The binder covers a spread of strands and adjoining loops on the group 4 capsule polysaccharide lipoprotein GfcB (YjbF) from Roseobacteraceae, a surface where aromatic and aliphatic side chains lie among many acidic ones. The starting design, a 73-residue minibinder, meets it mostly through its third helix. Every structure and outcome here is a computed prediction, untested by experiment.

Target sequence: MTGFSKFLTFGLTAAMTLSTAHAGAPQCPTRDALERGRSAYVAYPDGSVVALRLLGDGKVQETTRFDDHVGEFRMVSLGGVFIADEVDLSGERVEESSRITTSYPADLAKRLPLRPEQEFTLVAENSFADGTPPEQELVEVRTGDESEIEIAGCRFRAFPVLLTYRWGDDHFTSMMTHLPGLGLSLELARVDPAAEPEPFAPVLFSLERP

Starting design: MRRKRSIEEAEEILKEFEKKLIHPSDPEDLFEYYRQLKKKLFSVPITFRIAFRIFRYMRKIFRRGMERFEEKK

Backbone model:
């Protein structure tokens, strides 16, 4: 009873500690796992799930699936921020006529990877696979200060990236949160020019598919 | 009554805009309708990537509609 009981007690305590340590512990995305070809998954309160994969050369593939909805799309960004290619998916099939390709000035490469406290404007051009005429697009970029944040139980260094897209008198503004350690960006808040930003935090951010 | 999910609401905004393209009255009417639907899209709690993709389509449809008015001149 003496030594044997003490070993069983410690073993049970260690096993209980291991058990409590982790049903539900997040498999937080790491740069190393992403560079090995694993995907990070982000799930949002709207039921969407985004699979993020590093393609090399600072490119990030983002595949968005809706829960019980028909309709998937894929984007490829430069530096995890600047959408360069986007297309609709139907299951595994690419809907080629839905493709929009965005060309950026060559000097964008000098600004990547993005850093905190920058401000610049890009003149980009959208090309449409369905024959719609090309469209010029201004992208006004402002990056904020780096800080540590928590995303669904995982800690990262991050900074905000404010993007304003302009087409003549029309515009669209978004805020991305850039994670320089991973080389990708997420949306954590919805920006409305007429109101304060509304949090839109992911419910999951993990190497494990939900 | 079933509550609509944010994604369904955003997709309905796009579908409503496509319908208007079939029967525009004049360029100011089309622009006003576009502006109203854009405002509705900004109020839907969806991610930027989803809103951006939908907005790309709305812009494309808007440009096509305006081009038709220019061709009629």
């Amino acid at each position: 009873m003496t030594g044997f009981s003490k070993f069983l007690t410690f073993g049970l305590t260690a096993a209980m500690t291991l058990s409590t340590a982790h049903a539900g512990a997040p498999q937080c995305p790491t740069r190393d796992a992403l560079e090995r070809g694993r995907s990070a998954y982000v799930a949002y309160p709207d039921g969407s799930v985004v699979a993020l994969r590093l393609l090399g050369d600072g490119k990030v593939q983002e595949t968005t699936r809706f829960d019980d909805h028909v309709g998937e799309f894929r984007m490829v960004s430069l530096g995890g921020v600047f959408i360069a290619d986007e297309v609709d998916l139907s299951g595994e099939r690419v809907e080629e006529s839905s493709r929009i390709t965005t060309s950026y000035p060559a000097d964008l490469a000098k600004r990547l990877p993005l850093r905190p406290e920058q401000e610049f404007t890009l003149v980009a051009e959208n090309s449409f696979a369905d024959g719609t005429p090309p469209e010029q697009e201004l992208v006004e970029v402002r990056t904020g200060d780096e800080s540590e944040i928590e995303i669904a139980g995982c800690r990262f260094r991050a900074f905000p990236v404010l993007l304003t897209y302009r087409w003549g008198d029309d515009h669209f503004t978004s805020m991305m949160t850039h994670l320089p350690g991973l080389g990708l960006s997420l949306e954590l808040a919805r920006v409305d020019p007429a109101a304060e930003p509304e949090p839109f935090a992911p419910v999951l951010f993990s190497l494990e598919r939900p | 009554m079933r509550r609509k999910r944010s994604i369904e609401e955003a997709e309905e905004i796009l579908k409503e805009f496509e319908k208007k393209l079939i029967h525009p009255s004049d360029p100011e009417d089309l622009f006003e309708y576009y502006r109203q639907l854009k405002k509705k899209l900004f109020s839907v709690p969806i991610t930027f990537r989803i809103a951006f993709r939908i907005f790309r389509y709305m812009r494309k449809i808007f440009r096509r509609g305006m081009e038709r008015f220019e061709e009629k001149k």

Each trial mutates the working design, the best so far, and is compared with it.

## Trial 1: Arg59

In the presence of glycine in place of the binder's Arg59, predicted binding appears diminished. The arginine in the third helix forms salt bridges with the target's Glu135 and Asp170 and lies against Trp167. Glycine only grazes Trp167, and the binder shifts on the surface. Losing both charge pairs is the likely cost, perhaps compounded by glycine's poor fit in helices. Arg59 stays.

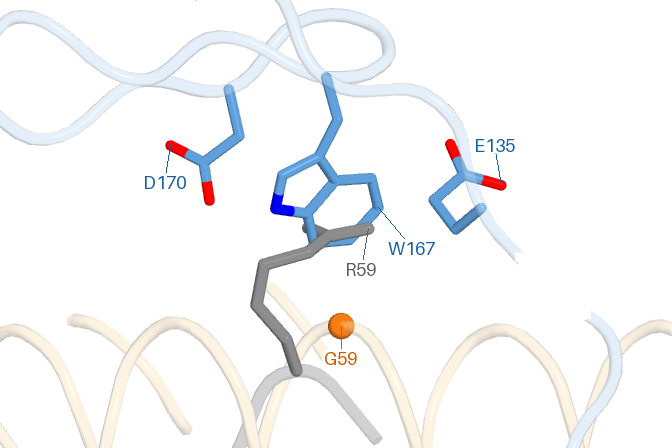
Glycine in place of Arg59 near the target's Glu135, Trp167 and Asp170, with the old side chain gray, the new one orange and target residues blue. Dashes in these pictures mark polar contacts in a single prediction; the description keeps to bonds found in a majority of the models.

## Trial 2: Phe42

With methionine in place of Phe42, the binder is predicted to hold the target more firmly. Both side chains reach from the second helix to the target's Phe172, but with methionine the backbone here also makes a hydrogen bond to the target's Arg190. A flexible side chain may let the backbone settle closer while preserving the hydrophobic contact. Met42 enters the working design.

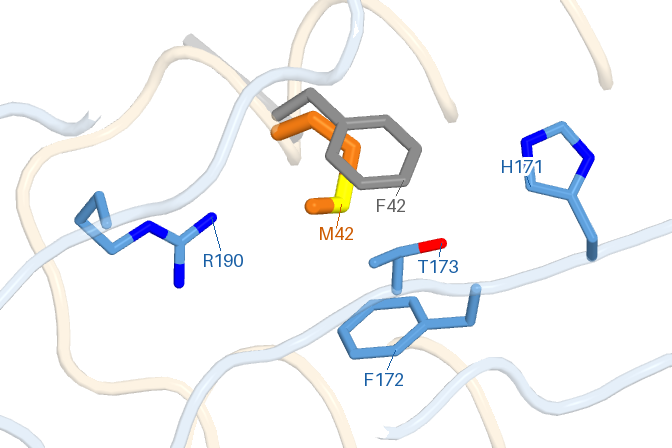
Methionine in place of Phe42, beside the target's Phe172 and Arg190.

## Trial 3: Phe48 and Phe52

The variant with glutamate in place of Phe48 and valine in place of Phe52 probably binds worse, by prediction. Both sit in the third helix. Glu48 gives up the target's Tyr165 and Phe172 and brings a negative charge close to its Glu187, while Val52 keeps Ile83 and Tyr165 but falls short of Phe172. The binder's Met42 and Ile46 also lose their backbone bonds to Arg190. Repulsion and thinner packing could both contribute, and neither mutation is kept.

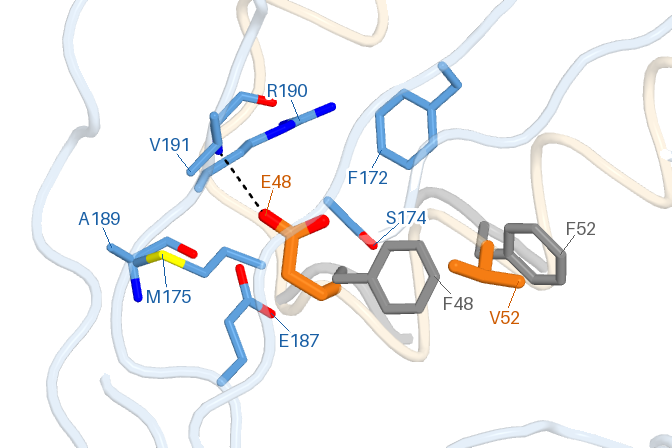
Glutamate in place of Phe48 and valine in place of Phe52, with the target's Phe172, Ser174, Glu187 and Arg190.

## Trial 4: Phe55

In the presence of tyrosine in place of Phe55, modelled binding appears diminished. The ring still rests on the target's Trp167 and Phe172 from the third helix, and the added hydroxyl allows a hydrogen bond to Asp170. The contacts do not explain the decline, although a new hydrogen bond need not repay the cost of stripping water from its partners. Phe55 stays.

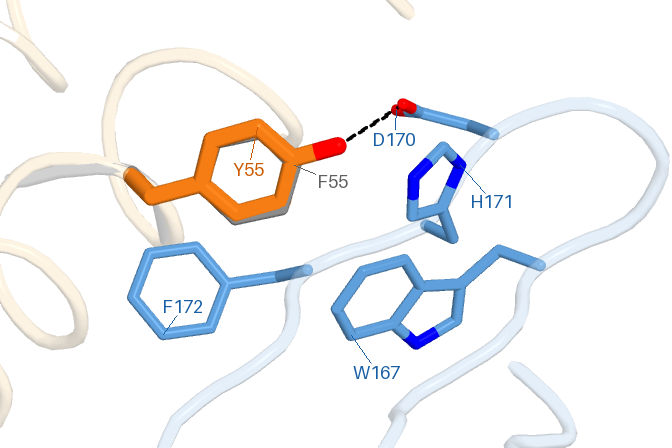
Tyrosine in place of Phe55, among the target's Trp167, Asp170 and Phe172.

## Trial 5: Phe52

With leucine in place of Phe52, the binder is expected to hold the target less firmly. Phenylalanine spans the target's Ile83, Tyr165 and Phe172, whereas leucine retains only Tyr165. A helical turn away, the binder's Arg56 loses its contact with Ile100 and its hydrogen bond to Asn126. Like valine in trial 3, leucine seems too small to cover this hydrophobic patch, and Phe52 remains.

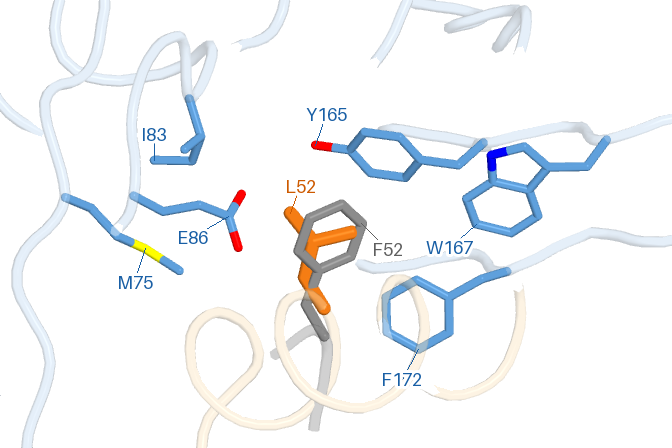
Leucine in place of Phe52, facing the target's Ile83, Tyr165 and Phe172.

## Trial 6: Tyr34

The variant with proline in place of Tyr34 is predicted to bind far worse. Tyrosine, in the second helix, leans on the target's Asp170 and hydrogen-bonds to it, while proline makes no lasting contact. Farther off, the binder's Arg53 and Tyr57 lose hydrogen bonds to Ser98 and Asp88, respectively. Proline lacks the amide hydrogen a helix relies on, so it may distort the fold as well as remove a contact. It is not kept.

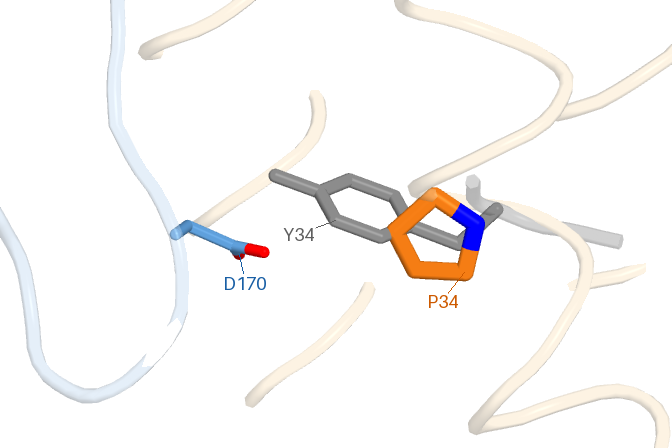
Proline in place of Tyr34, near the target's Asp170.

## Trial 7: Ser6 and Lys60

In the presence of glycine in place of Ser6 and leucine in place of Lys60, computed binding appears diminished. Position 6, in the first helix, has no steady hold on the target with either residue. In the third helix, leucine touches the target's Phe128 and Thr132 but cannot reproduce lysine's salt bridge with Asp130. The missing charge, a helix loosened by glycine, or both may be responsible. The working design is unchanged.

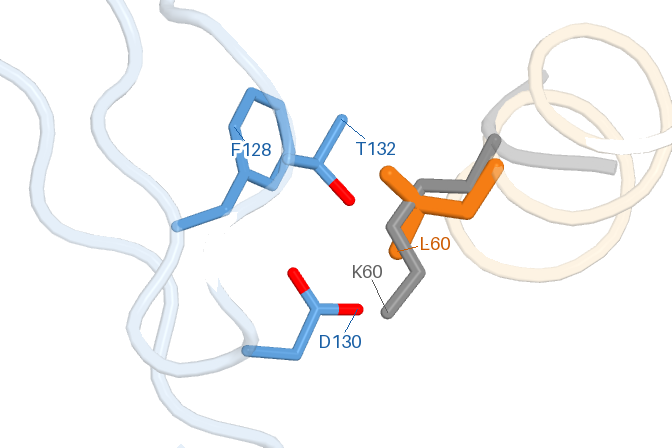
Leucine in place of Lys60, with the target's Phe128, Asp130 and Thr132.

## Trial 8: Arg5 and Phe55

With glutamate in place of Arg5 and histidine in place of Phe55, the binder is predicted to hold the target about as firmly. In the working design, Arg5 of the first helix only brushes the target's His69, so glutamate has little contact to lose. Histidine keeps a ring against Trp167 and Phe172 and, like tyrosine, adds a hydrogen bond to Asp170. Again that bond comes with no overall gain, though the paired mutation could mask an effect. Neither is carried forward.

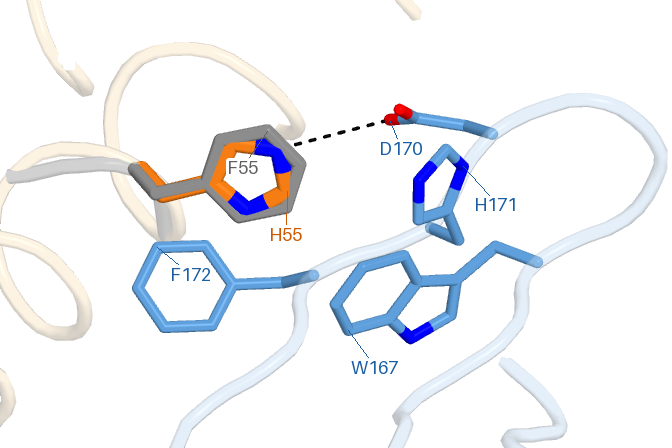
Histidine in place of Phe55, beside the target's Trp167, Asp170 and Phe172.

## Trial 9: Glu8 and Arg53

The variant with alanine in place of Glu8 and threonine in place of Arg53 binds far worse in the prediction. Glu8, in the first helix, makes only glancing contact with the target's His69, and alanine drops it. Arg53 stretches from the third helix across Phe73, Met75 and Val87, pairs with Glu86 and Asp88, and hydrogen-bonds to Ser98. Threonine reaches only Glu86. The collapse of this network is the likelier cause, though it is not tested alone. Both mutations are discarded.

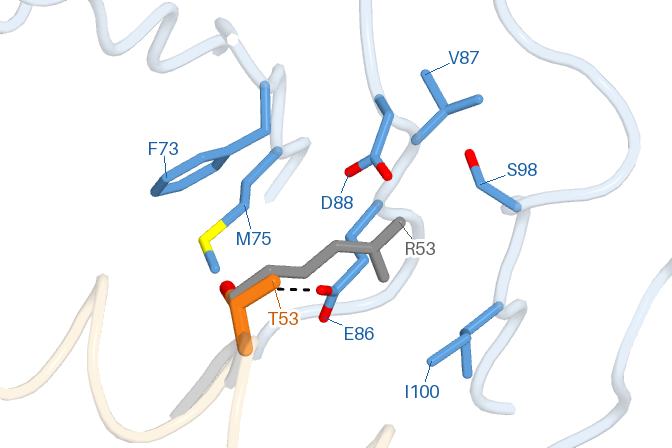
Threonine in place of Arg53, with the target's Phe73, Met75, Glu86, Asp88 and Ser98.

## Trial 10: Ile7 and Phe55

In the presence of glutamate in place of Ile7 and arginine in place of Phe55, predicted binding appears greatly diminished. Ile7 had rested on the target's Phe66 and His69, and Phe55 on Trp167 and Phe172. The variant finds no reliable placement on the target, so its contacts cannot be read. Putting charges into two largely hydrophobic contacts is a plausible cause, but their shares are unknown. Neither mutation is kept.

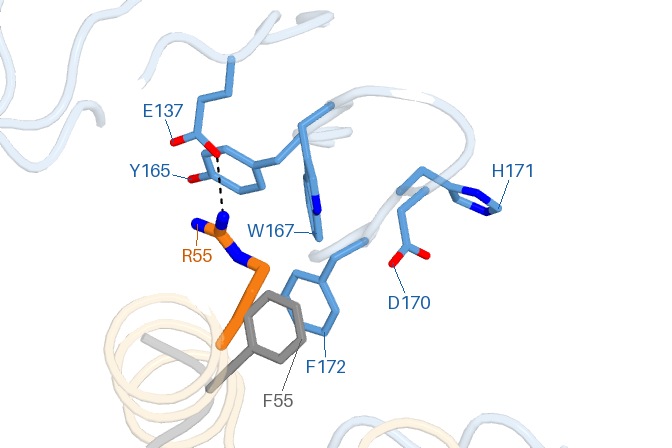
Arginine in place of Phe55, with the target's Trp167, Asp170 and Phe172.

## Trial 11: Phe48

With methionine in place of Phe48, the binder is expected to hold the target more firmly. Methionine keeps the target's Phe172 and Ser174, along with the backbone bond to Glu187, but leaves Tyr165 and Met176. The binder's neighbouring Arg49 now reaches Met176, and Arg56 packs against Glu86. A pliable side chain may help the helix seat itself, without the like charge that glutamate brought in trial 3. Met48 joins the working design.

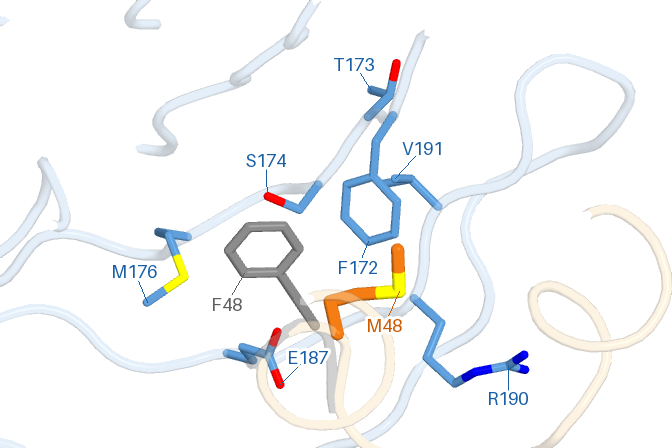
Methionine in place of Phe48, among the target's Phe172, Ser174, Met176 and Glu187.

## Trial 12: Lys4 and Glu67

The variant with threonine in place of Lys4 and methionine in place of Glu67 probably binds better, by prediction. Neither old residue has a steady partner on the target. Thr4, in the N-terminal loop, lies against the target's Asp46 and hydrogen-bonds to its backbone, while Met67, late in the third helix, meets Pro133. The binder's first three residues also gain contacts with the target's Gly47, Phe66 and Asp67. The interface grows at both ends of the chain, so neither mutation can take sole credit. Both are carried forward.

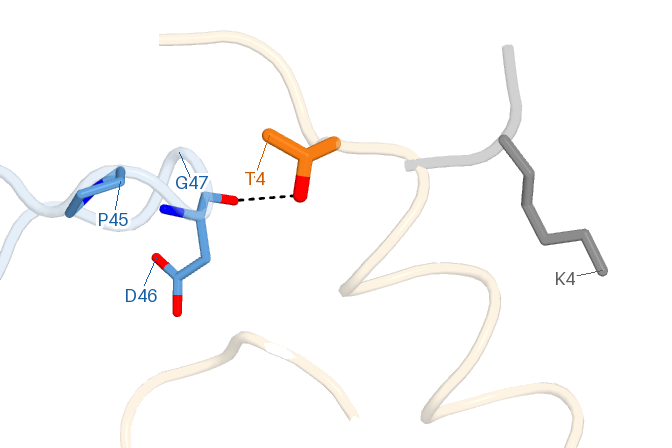
Threonine in place of Lys4 near the target's Pro45, Asp46 and Gly47, with the old binder laid onto the new pose.

## Trial 13: Ile50

In the presence of valine in place of Ile50, modelled binding appears essentially unaffected. Isoleucine, in the third helix, touches the target's Thr64, Phe66 and Phe73, and the shorter valine keeps only Phe73. The binder's Thr47 gains a hydrogen bond to the target's Asp46, which may offset the loss, or the lost contacts may matter little. Ile50 stays.

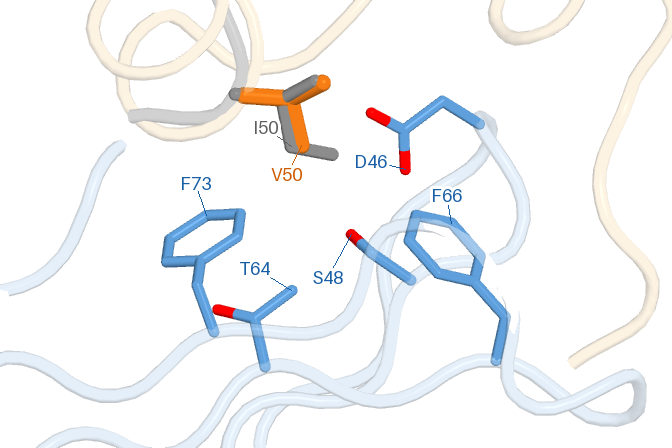
Valine in place of Ile50, with the target's Asp46, Thr64, Phe66 and Phe73.

## Trial 14: Tyr34

With isoleucine in place of Tyr34, the binder is predicted to hold the target less firmly. Isoleucine has no hydroxyl to offer the target's Asp170 and makes no lasting contact, and the binder's Met1 and Arg2 also lose some of their hold. Since isoleucine fits a helix more readily than proline, this suggests that tyrosine's contact matters in itself, with backbone strain perhaps explaining proline's larger penalty. Tyr34 remains.

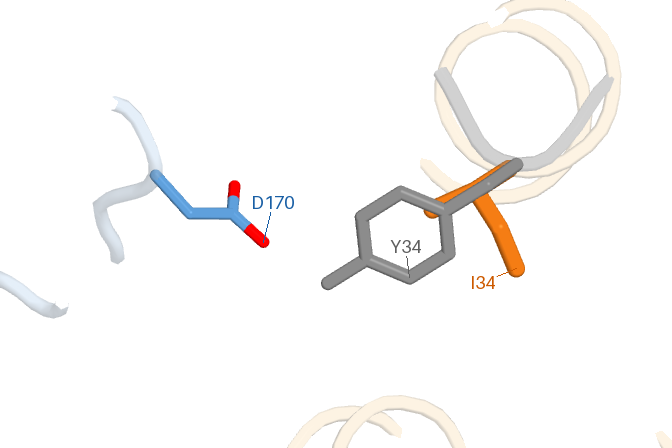
Isoleucine in place of Tyr34, near the target's Asp170.

## Trial 15: Arg56

The variant with phenylalanine in place of Arg56 is computed to bind worse. From the third helix, arginine forms salt bridges with the target's Glu86 and Glu137 and a hydrogen bond with Asn126. Phenylalanine nestles among Ile100, Asn126, Phe128 and Trp167 but makes none of those polar bonds. The extra packing apparently cannot compensate for depriving the glutamates of their partner, so Arg56 stays.

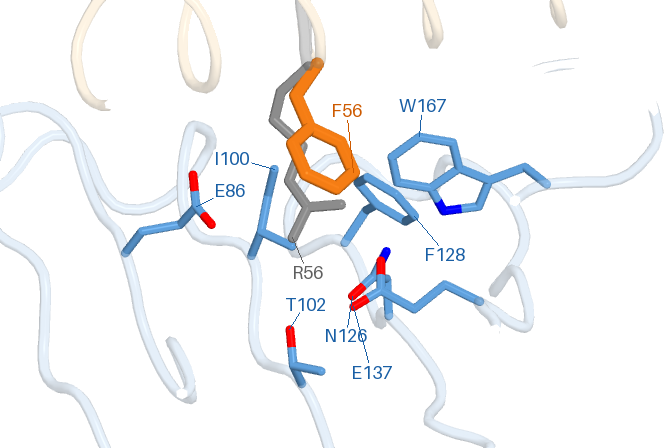
Phenylalanine in place of Arg56, among the target's Glu86, Ile100, Asn126, Phe128, Glu137 and Trp167.

## Trial 16: Arg2 and Val44

In the presence of glycine in place of Arg2 and leucine in place of Val44, predicted binding appears about the same. Both positions lie in loops and bond through their backbones, position 2 to the target's Asp67 and position 44 to its Arg190. Both bonds survive, which probably explains why the side chains can change so freely. The working design is retained.

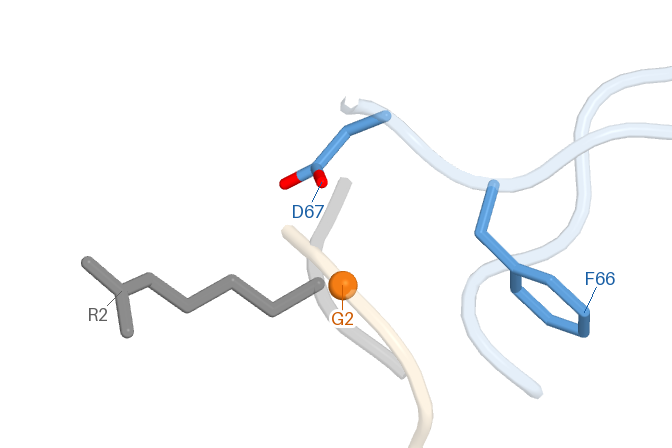
Glycine in place of Arg2, beside the target's Phe66 and Asp67.

## Trial 17: Met67

With tryptophan in place of Met67, the binder is expected to hold the target less firmly. The larger ring finds only the target's Pro133, as methionine does. Contacts rearrange at the binder's N-terminus, where Arg2 loses its bond to the target's Asp67 and Arg3 trades a salt bridge with Asp68 for one with Glu72. These exchanges do not clearly account for the decline. Met67 stays.

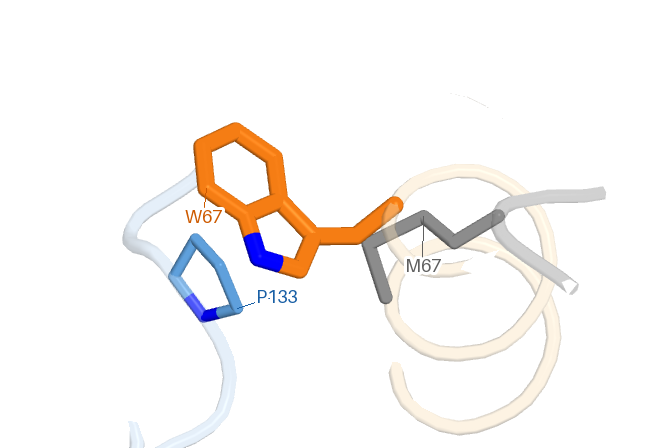
Tryptophan in place of Met67, against the target's Pro133.

## Trial 18: Met1 and Ile7

The variant with lysine in place of Met1 and phenylalanine in place of Ile7 probably binds worse, by prediction. Met1 touches the target's Gly47 and makes backbone hydrogen bonds to Asp67, whereas lysine only rests on Asp68. Phe7 keeps Phe66 but exchanges Asp46 for Val70 and Gly71, and the binder's Arg3 loses Phe66 and its salt bridge with Asp68. Either mutation could be unseating the N-terminal segment, and neither is kept.

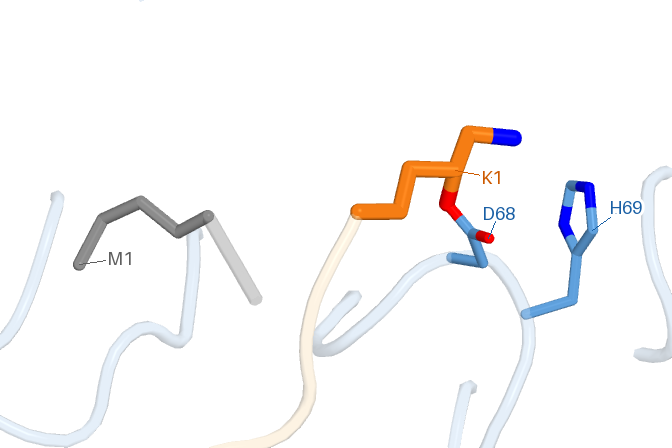
Lysine in place of Met1 near the target's Asp68 and His69, with the old binder laid onto the new pose.

## The resulting design

The best design overall comes from trial 12 and carries Thr4, Met42, Met48 and Met67. It is predicted to bind far better than the starting design, with a confidently modelled interface.

Final design: MRRTRSIEEAEEILKEFEKKLIHPSDPEDLFEYYRQLKKKLMSVPITMRIAFRIFRYMRKIFRRGMMRFEEKK

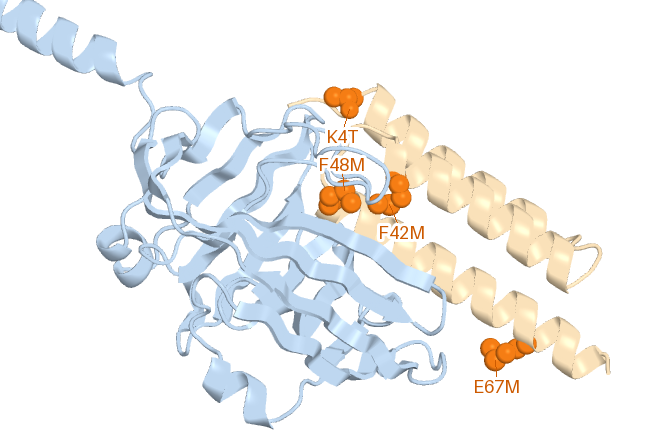
The whole final complex, with the target pale blue, the binder pale orange and the side chains that differ from the start as orange spheres.

## What the target asks of a binder

The predictions favor a third helix that combines hydrophobic packing with long, positively charged side chains. The binder's Phe52 and Phe55 cover the patch around the target's Tyr165, Trp167 and Phe172, and methionine is preferred to phenylalanine at binder positions 42 and 48. Beside this patch, the binder's Arg53, Arg56 and Arg59 pair with the target's Glu86, Asp88, Glu135, Glu137 and Asp170, and its Tyr34 supplies a hydrogen bond to Asp170. Binder Thr4 and Met67 are favored as a pair, extending the interface to the target's Asp46 and Pro133. Binder positions 2, 44 and 50 look more tolerant.

The predictions argue against shortening or neutralizing those arginines, shrinking Phe52, adding a hydroxyl to Phe55, enlarging Met67 to tryptophan, or replacing Tyr34, especially with proline. On the less certain evidence of paired mutations, they also favor keeping Lys60 and avoiding charged side chains at binder positions 7, 48 and 55.